# Fitting a nanobody to the helical surface of a Sel1 repeat protein

A surface that mixes hydrocarbon with charge sets a binder two tasks. It must cover nonpolar side chains closely, and it must provide partners for any charged groups that it shields from water. The site studied here, on a Sel1 repeat family protein from Gammaproteobacteria, posed both: its helices displayed leucine, isoleucine and valine beside several glutamates and aspartates.

Target sequence: MLERMSLLRNDPDDARRLFERARTGDVDAQYALGLSYAEGRGVAINEAKSYFWLSQACAQGDAEANILRNIVARDMSETDFQQARRLCDTPDYIRRIEF

Starting nanobody (VHH): DVQLVESGGGLVQAGGSLRVSCAASGRADGDVVLGWFRQAPGKEREFVAAIIVATGDLYYADSVKGRFTISRDSAKNTVYLQMNSLKPEDTAVYYCAALVYSRDPSTKRWTKRSYWGQGTQVTVSS

A model of the two together, with the target as the first chain:
């Protein structure tokens, strides 16, 4: 089973480590962190951050992240979706986004 | 729960074609993604192709685009992977998967459940 297929623990320290890796461009961490925000594992649920991190993985060609992003987006409010898109469209936001 | 049974694997020469099938049965509450993953010896399982059941949206790994086609027969609840222009690098065990995503609307919490078939071997000789 691929590492990304492993069960995500509900552990804030694990989520913080994923965040640090995701900021460096680690695509597996970007996917795992995006899923963590959707499931509320180690972090409070945040659909906009989920969409953002999944979009970073998508930009690196990650098809699974693209699938999950599209699923999450379907249930987001229009307001939340537009905000998530704005963050994705903001240059260098990956350097400013908070955990 | 979802049960998945693959069939159609085999030995084929490079440049050839092969079709694998996955019969899905059972019930799932949520957004269902049906797809194919593969695992070559000594490598991690990798994504190949998927379809989102509700929308019909299709997804492919870059390594198979233009050569592989995923399709679904909703009447038979069966997913197919047509593999053309096969290369030795396509040799792997091919797994059918059902990825079921559901969201609790009161908490916004997503959950994901994964169901896997037993796998079917595809061997491409040079």
């Amino acid at each position: 089973m691929l590492e990304r297929m492993s069960l995500l623990r509900n552990d804030p320290d694990d989520a913080r480590r994923l965040f640090e890796r995701a900021r460096t461009g680690d695509v597996d961490a970007q996917y795992a962190l995006g899923l963590s925000y959707a499931e509320g594992r180690g972090v409070a649920i945040n659909e906009a951050k989920s969409y953002f991190w999944l979009s970073q993985a998508c930009a690196q060609g990650d098809a699974e992240a693209n699938i999950l992003r599209n699923i999450v987006a379907r249930d987001m409010s229009e307001t939340d979706f537009q905000q998530a898109r704005r963050l994705c469209d903001t240059p260098d936001y990956i350097r400013r986004i908070e955990f | 729960d979802v049960q998945l049974v693959e069939s159609g694997g085999g030995l084929v020469q490079a440049g050839g074609s092969l079709r694998v099938s996955c019969a899905a049965s059972g019930r799932a509450d949520g957004d269902v993604v049906l797809g194919w993953f593969r695992q070559a010896p000594g490598k991690e399982r990798e994504f190949v192709a998927a379809i989102i059941v509700a929308t019909g949206d299709l997804y492919y790994a870059d390594s198979v685009k233009g050569r592989f086609t995923i399709s679904r027969d909703s009447a038979k609840n069966t997913v197919y992977l047509q593999m053309n222009s096969l290369k030795p690098e396509d040799t792997a065990v091919y797994y059918c998967a059902a990825l079921v995503y559901s969201r609790d609307p009161s908490t916004k919490r997503w959950t994901k459940r994964s169901y896997w078939g037993q796998g079917t071997q595809v061997t491409v000789s040079s």

All structures and changes in binding described here were computed, and none was measured. Residues are numbered sequentially along each chain, without an antibody numbering scheme. Each variant was made from, and compared with, the best design up to that point, called the parent.

In the starting model, the nanobody's Val33, Phe47, Ile52 and Tyr59 gathered around target Ile67. Its third complementarity-determining region (CDR3) lay against target Leu68, Ile71 and Val72 and reached acidic residues nearby.

## W110Y

The variant with W110Y was predicted to bind less avidly than the parent. In CDR3, Trp110 had rested against target Ala38, Ile71, Val72 and Asp75, with a main-chain hydrogen bond to Ala38. Tyrosine kept that bond and added others to Asp75 and the Ile71 backbone, but stopped packing against Ile71. The new bonds, which had to compete with water, probably did not repay the loss of the broad indole surface. Tryptophan stayed.

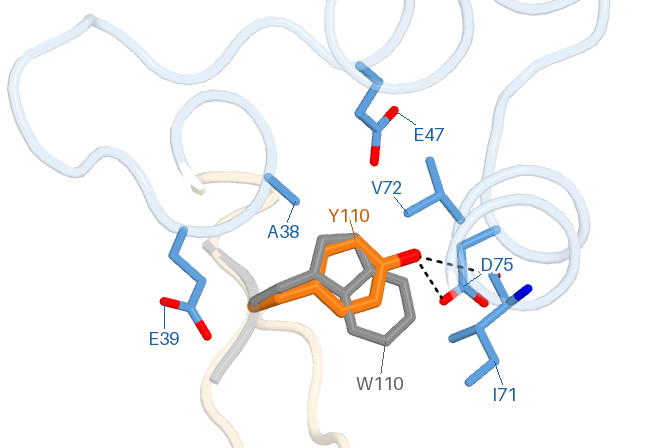
W110Y among target Ala38, Ile71, Val72 and Asp75, with the old side chain in gray, the new one in orange and target residues in blue. The close-ups each come from a single predicted structure, whose polar contacts are dashed; the text counts only contacts that most of the models share.

## Y101W, R103G and T107I

The predicted affinity conferred by Y101W, R103G and T107I trailed that of the parent by a wide margin. Within CDR3, Tyr101 had covered target Leu68 and Ile71, Arg103 had formed a salt bridge with target Glu47 while lying against Asp75, and Thr107 had grazed target Ile45. No reliable complex emerged. Glycine necessarily removed the salt bridge, but the loss could not be assigned to one replacement, and all were discarded.

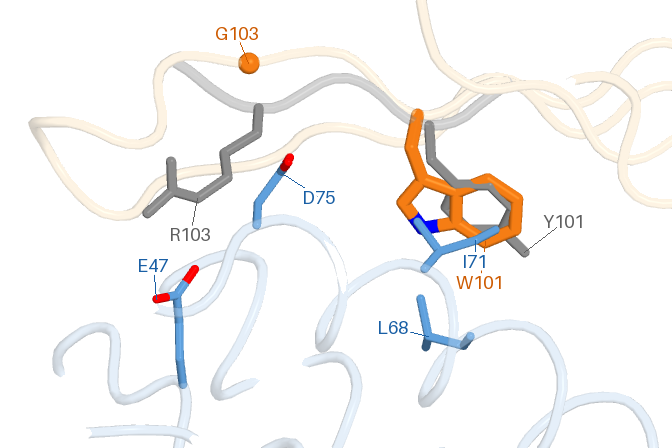
Y101W and R103G laid onto the parent's pose, beside target Glu47, Leu68, Ile71 and Asp75.

## R103W

Against the parent, R103W was predicted to make a far poorer binder, and it was rejected. Its position on the target could not be modelled with confidence. Arginine had offered a flexible, positive side chain to target Glu47 and Asp75, and a bulky, neutral indole presumably suited those carboxylates badly.

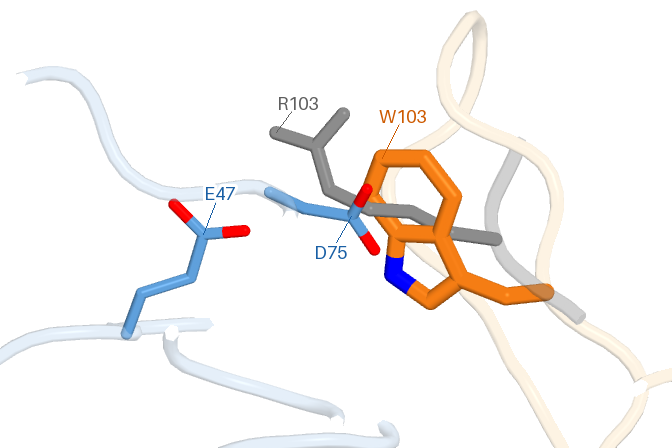
R103W beside target Glu47 and Asp75.

## Y101F

The computed comparison of Y101F with the parent came out about even. Phenylalanine covered target Leu68 and Ile71 just as tyrosine had, suggesting that the ring did the work and the hydroxyl added little. The parent was retained.

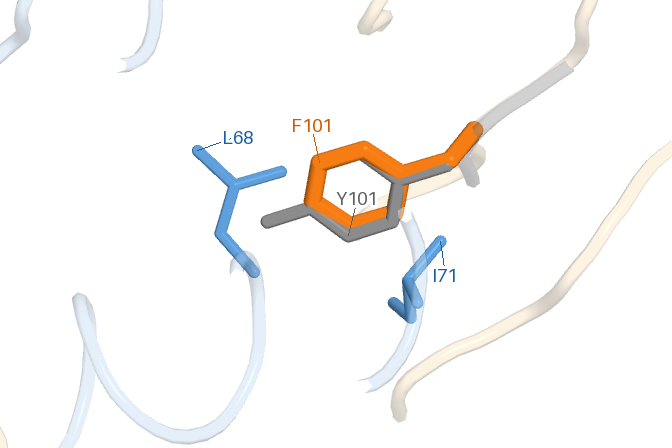
Y101F beside target Leu68 and Ile71.

## A54K, R103Y and K112Y

With A54K, R103Y and K112Y in place, the nanobody was predicted to fall far short of the parent. Ala54 in CDR2 had only brushed target Arg74, as Lys112 in CDR3 had brushed target Tyr31 and Glu39. The variant gave no dependable pose and was dropped. It removed the charge that had paired with target Glu47 and may have brought another near Arg74, so it said little about tyrosine at 112 alone.

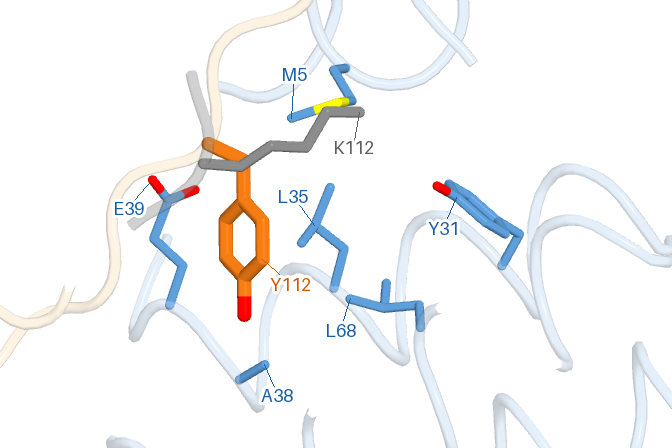
K112Y near target Met5, Tyr31, Leu35, Ala38, Glu39 and Leu68.

## Y59W, Y101V and R109N

The variant carrying Y59W, Y101V and R109N was expected to bind much less avidly than the parent. Tyr59 in CDR2 had lain against target Asn66 and Ile67 and hydrogen-bonded to Asn70. Arg109 in CDR3 had bonded to the backbone of target Glu39 and touched Ile45. Both were changed while the ring at 101 was removed, and with no trustworthy complex the effects could not be separated. None was kept.

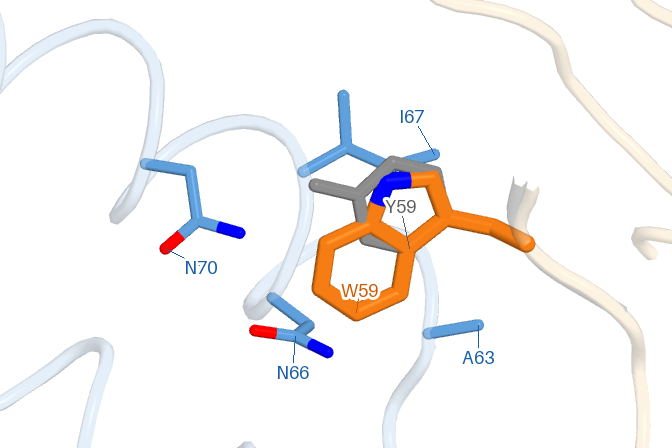
Y59W laid onto the parent's pose, near target Ala63, Asn66, Ile67 and Asn70.

## A54F

The computed affinity with A54F fell far below the parent's. Phenylalanine packed against target Arg74, which alanine had hardly reached, and the nanobody's Trp110 gained a hydrogen bond to target Glu47. These contacts did not explain the loss, although the large ring may have been hard to accommodate. Alanine remained.

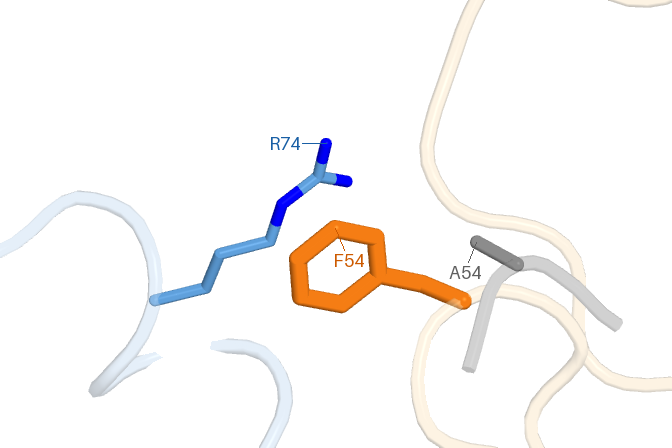
A54F beside target Arg74.

## A54I

Relative to the parent, A54I was predicted to weaken binding, and it too was set aside. Isoleucine, like alanine, only skimmed target Arg74. Elsewhere, framework Phe37 met target Met1, and Trp110 again bonded to target Glu47. The contacts showed no clear cause, but the two single replacements together suggested a penalty for bulk at 54.

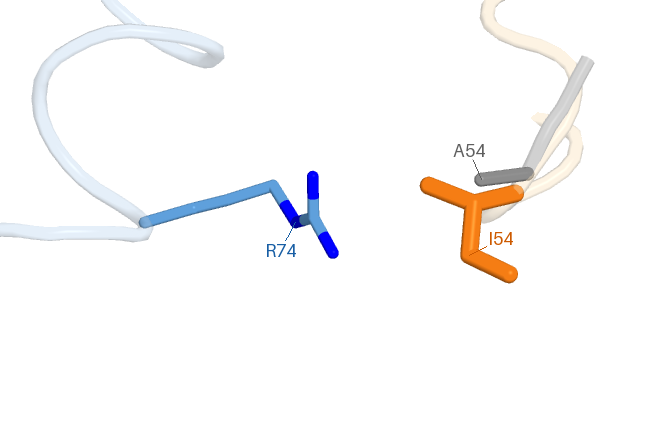
A54I beside target Arg74.

## Y59L, R103K and R109H

Modelling placed the combination of Y59L, R103K and R109H behind the parent. Leucine preserved the packing against target Asn66 and Ile67 but could not hydrogen-bond to Asn70. Lys103 formed its salt bridge with target Asp75 instead of Glu47. His109 lost the bond to the target's Glu39 backbone, packing against that residue and bonding to Arg41. The whole nanobody also shifted, so no single replacement could be blamed, and the parent stood.

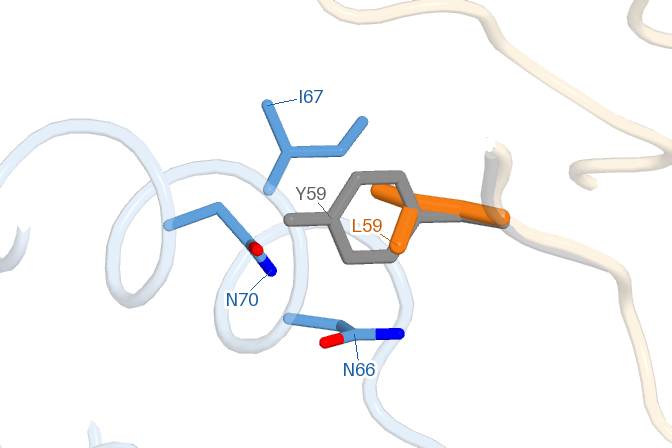
Y59L near target Asn66, Ile67 and Asn70, with the parent laid onto the variant's pose.

## R103N

With R103N in place, the nanobody was predicted to underperform the parent. Short, neutral asparagine lost the salt bridge to target Glu47 and scarcely reached Asp75. Trp110 picked up a hydrogen bond to Glu47, apparently without making up the difference. Since both neutral single replacements had lost ground, arginine's charge and reach seemed to matter, and it was kept.

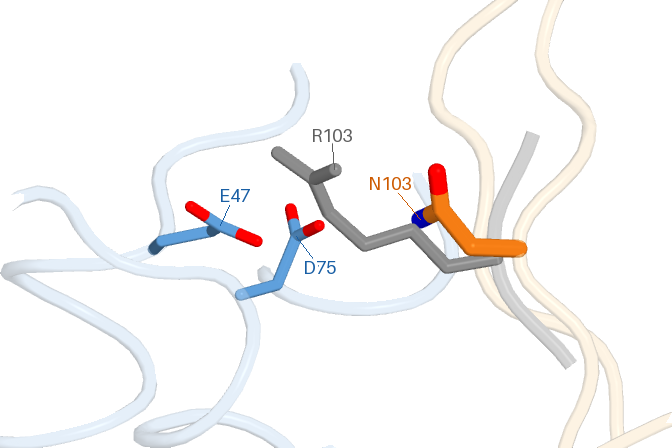
R103N beside target Glu47 and Asp75.

## T111Y

The variant with T111Y was predicted to bind far less avidly than the parent and was abandoned. Thr111 in CDR3 had been in marginal contact with target Glu39. Tyrosine found no lasting partner, and the nanobody's Lys108 lost its contact with target Glu47. These small changes hardly accounted for so large a loss, though the β-branched threonine may have helped to shape the loop.

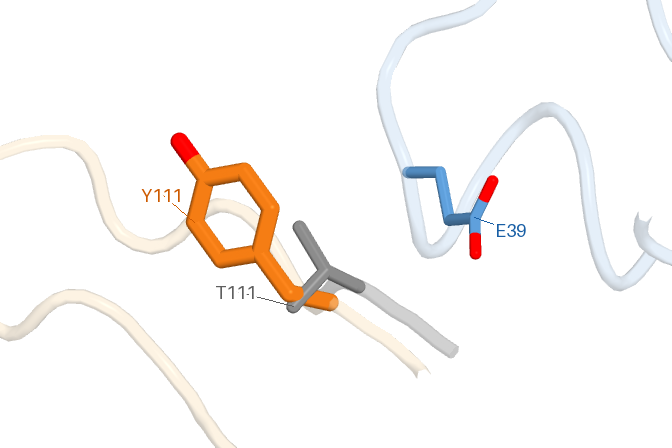
T111Y near target Glu39.

## K112R

The predicted affinity conferred by K112R exceeded that of the parent. Where lysine had merely grazed target Tyr31 and Glu39, arginine packed against Met5, Leu35 and Glu39 and formed a salt bridge with Glu39. Its longer side chain and flat guanidinium probably served both the nonpolar patch and the acid, outweighing the nearby positive charge of target Arg41. This variant became the parent.

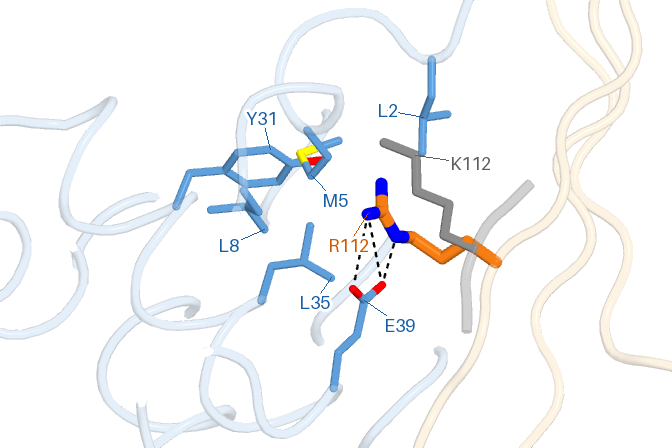
K112R among target Leu2, Met5, Leu8, Tyr31, Leu35 and Glu39.

## T55Y, R103Y and K108T

Against the new parent, T55Y, R103Y and K108T were predicted to leave a much poorer binder. Thr55 in CDR2 had lightly touched target Arg74, while Lys108 in CDR3 had lain against target Glu47 and formed a salt bridge with Asp80. No convincing arrangement was found for the variant. Removing two positive charges from an acidic region was a plausible but unproven cause, and the set was discarded.

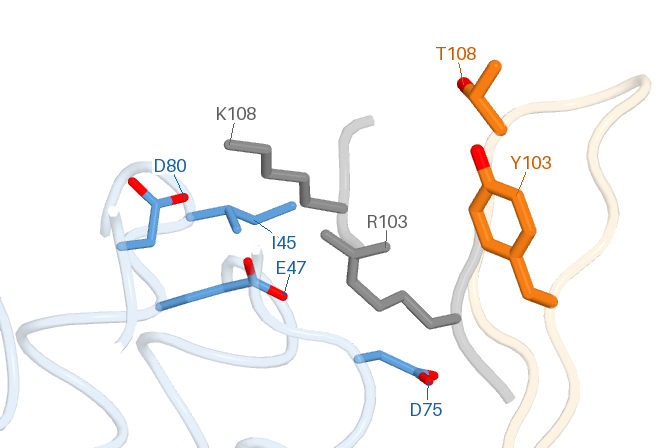
K108T and R103Y laid onto the parent's pose, near target Ile45, Glu47, Asp75 and Asp80.

## A54V

The calculations rated A54V roughly equivalent to the parent. Valine kept the same glancing contact with target Arg74. Smaller than isoleucine or phenylalanine, it seemed to fit without contributing, and it was not adopted at this step.

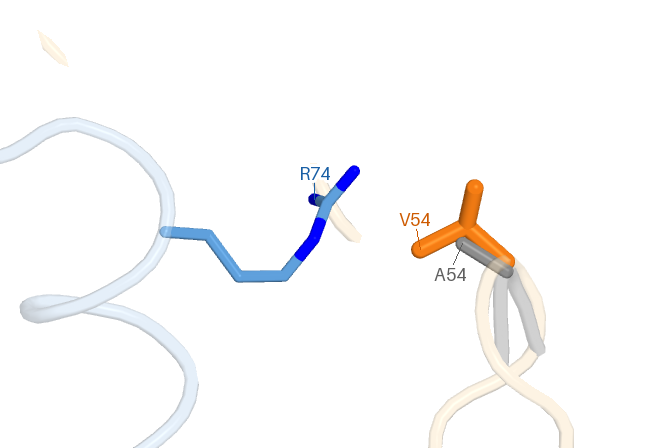
A54V beside target Arg74.

## S102V

With S102V in place, the nanobody was predicted to roughly match the parent. Neither side chain at this CDR3 position held a consistent contact with the target, which probably explained the tolerance. Arg112 stopped packing against target Glu39 at no evident cost. Serine was retained.

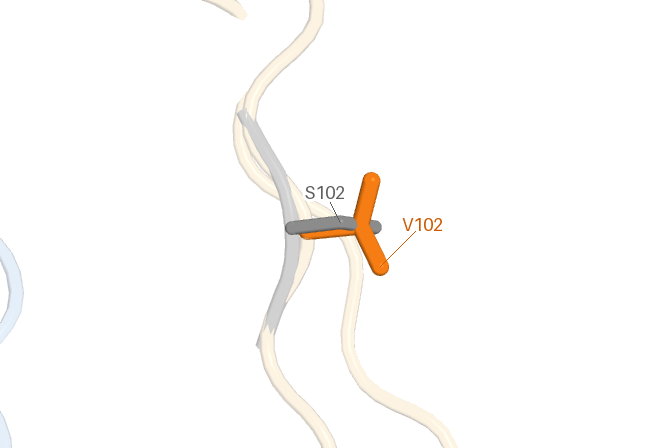
S102V, with no target residue close enough to be drawn.

## A54V, S106V and R112F

The variant with A54V, S106V and R112F was predicted to bind more avidly than the parent, and it took the parent's place. Phe112 gave up the salt bridge to target Glu39 but kept the packing against Met5, Leu35 and Glu39 and extended it to Leu68. Neither Val54 nor Val106, in CDR3, engaged the target steadily.

Elsewhere, framework Phe37 reached target Glu64 and framework Arg45 formed a salt bridge with target Glu3. The nanobody's Asp31 lost both its salt bridge to target Arg74 and its unfavorable proximity to Asp75, and Tyr101 left target Leu68. A ring on a nonpolar patch was a plausible source of the gain, especially as A54V alone had been neutral, but R112F was not separated from S106V.

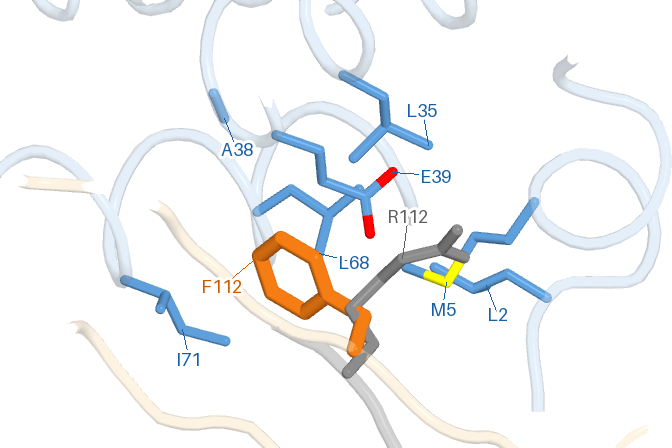
R112F among target Leu2, Met5, Leu35, Ala38, Glu39, Leu68 and Ile71.

## F112E

The computed affinity with F112E lagged far behind the parent's. Of the residues phenylalanine had covered, glutamate retained only target Met5, losing Leu35, Glu39 and Leu68. The new framework contacts with target Glu3 and Glu64 also disappeared. A carboxylate was probably ill suited both to the hydrocarbon and to neighboring Glu39, and phenylalanine stayed.

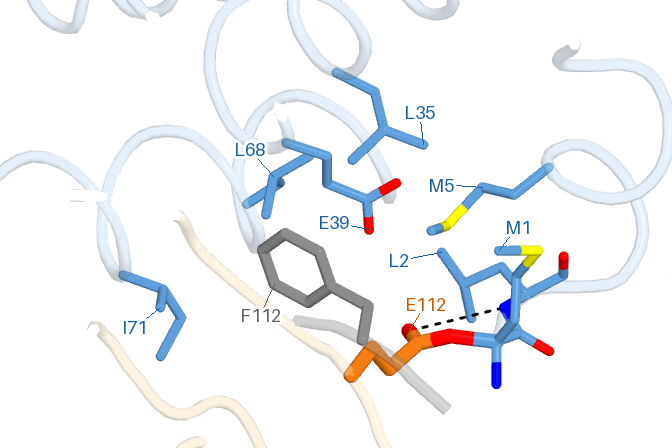
F112E near target Met1, Leu2, Met5, Leu35, Glu39, Leu68 and Ile71.

## The final design and what the site favored

The best design differed from the start by A54V, S106V and K112F, the last reached by way of arginine. It was predicted to bind far better than the starting nanobody, with a confidently modelled interface.

Final sequence: DVQLVESGGGLVQAGGSLRVSCAASGRADGDVVLGWFRQAPGKEREFVAAIIVVTGDLYYADSVKGRFTISRDSAKNTVYLQMNSLKPEDTAVYYCAALVYSRDPVTKRWTFRSYWGQGTQVTVSS

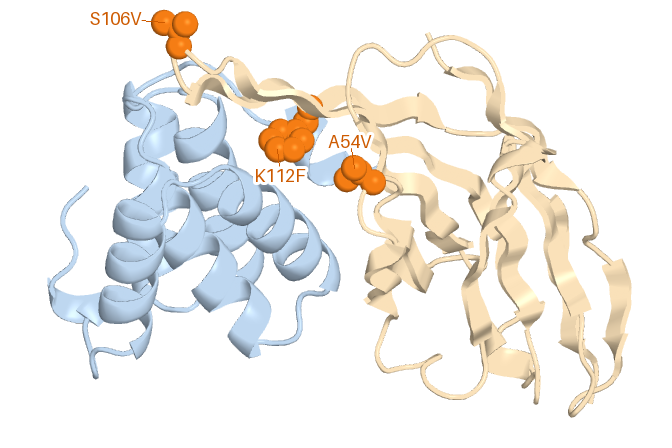
The final complex, with the target in pale blue, the nanobody in pale orange and the side chains that differ from the start as orange spheres.

The predictions favored broad side chains over the target's nonpolar patches. At nanobody position 110, tryptophan covered target Ala38, Ile71 and Val72 and did better than tyrosine. At 101, either tyrosine or phenylalanine served against target Ile71. At 112, the best design laid phenylalanine across target Met5, Leu35 and Leu68, and arginine did better there than lysine. The nanobody's Val33, Phe47, Ile52 and Tyr59 surrounded target Ile67, while Phe37 and Leu99 covered the target's N-terminus, although none of these was tested alone.

Toward the acidic residues, the predictions favored a long, positive side chain, most clearly Arg103 against target Glu47 and Asp75. With less direct evidence, they supported keeping Lys108 by target Glu47, Arg109 by Glu39 and Arg45 by Glu3. The changes they disfavored were a neutral residue at 103, glutamate at 112, tyrosine in place of Thr111, and the side chains larger than valine that were tried at 54.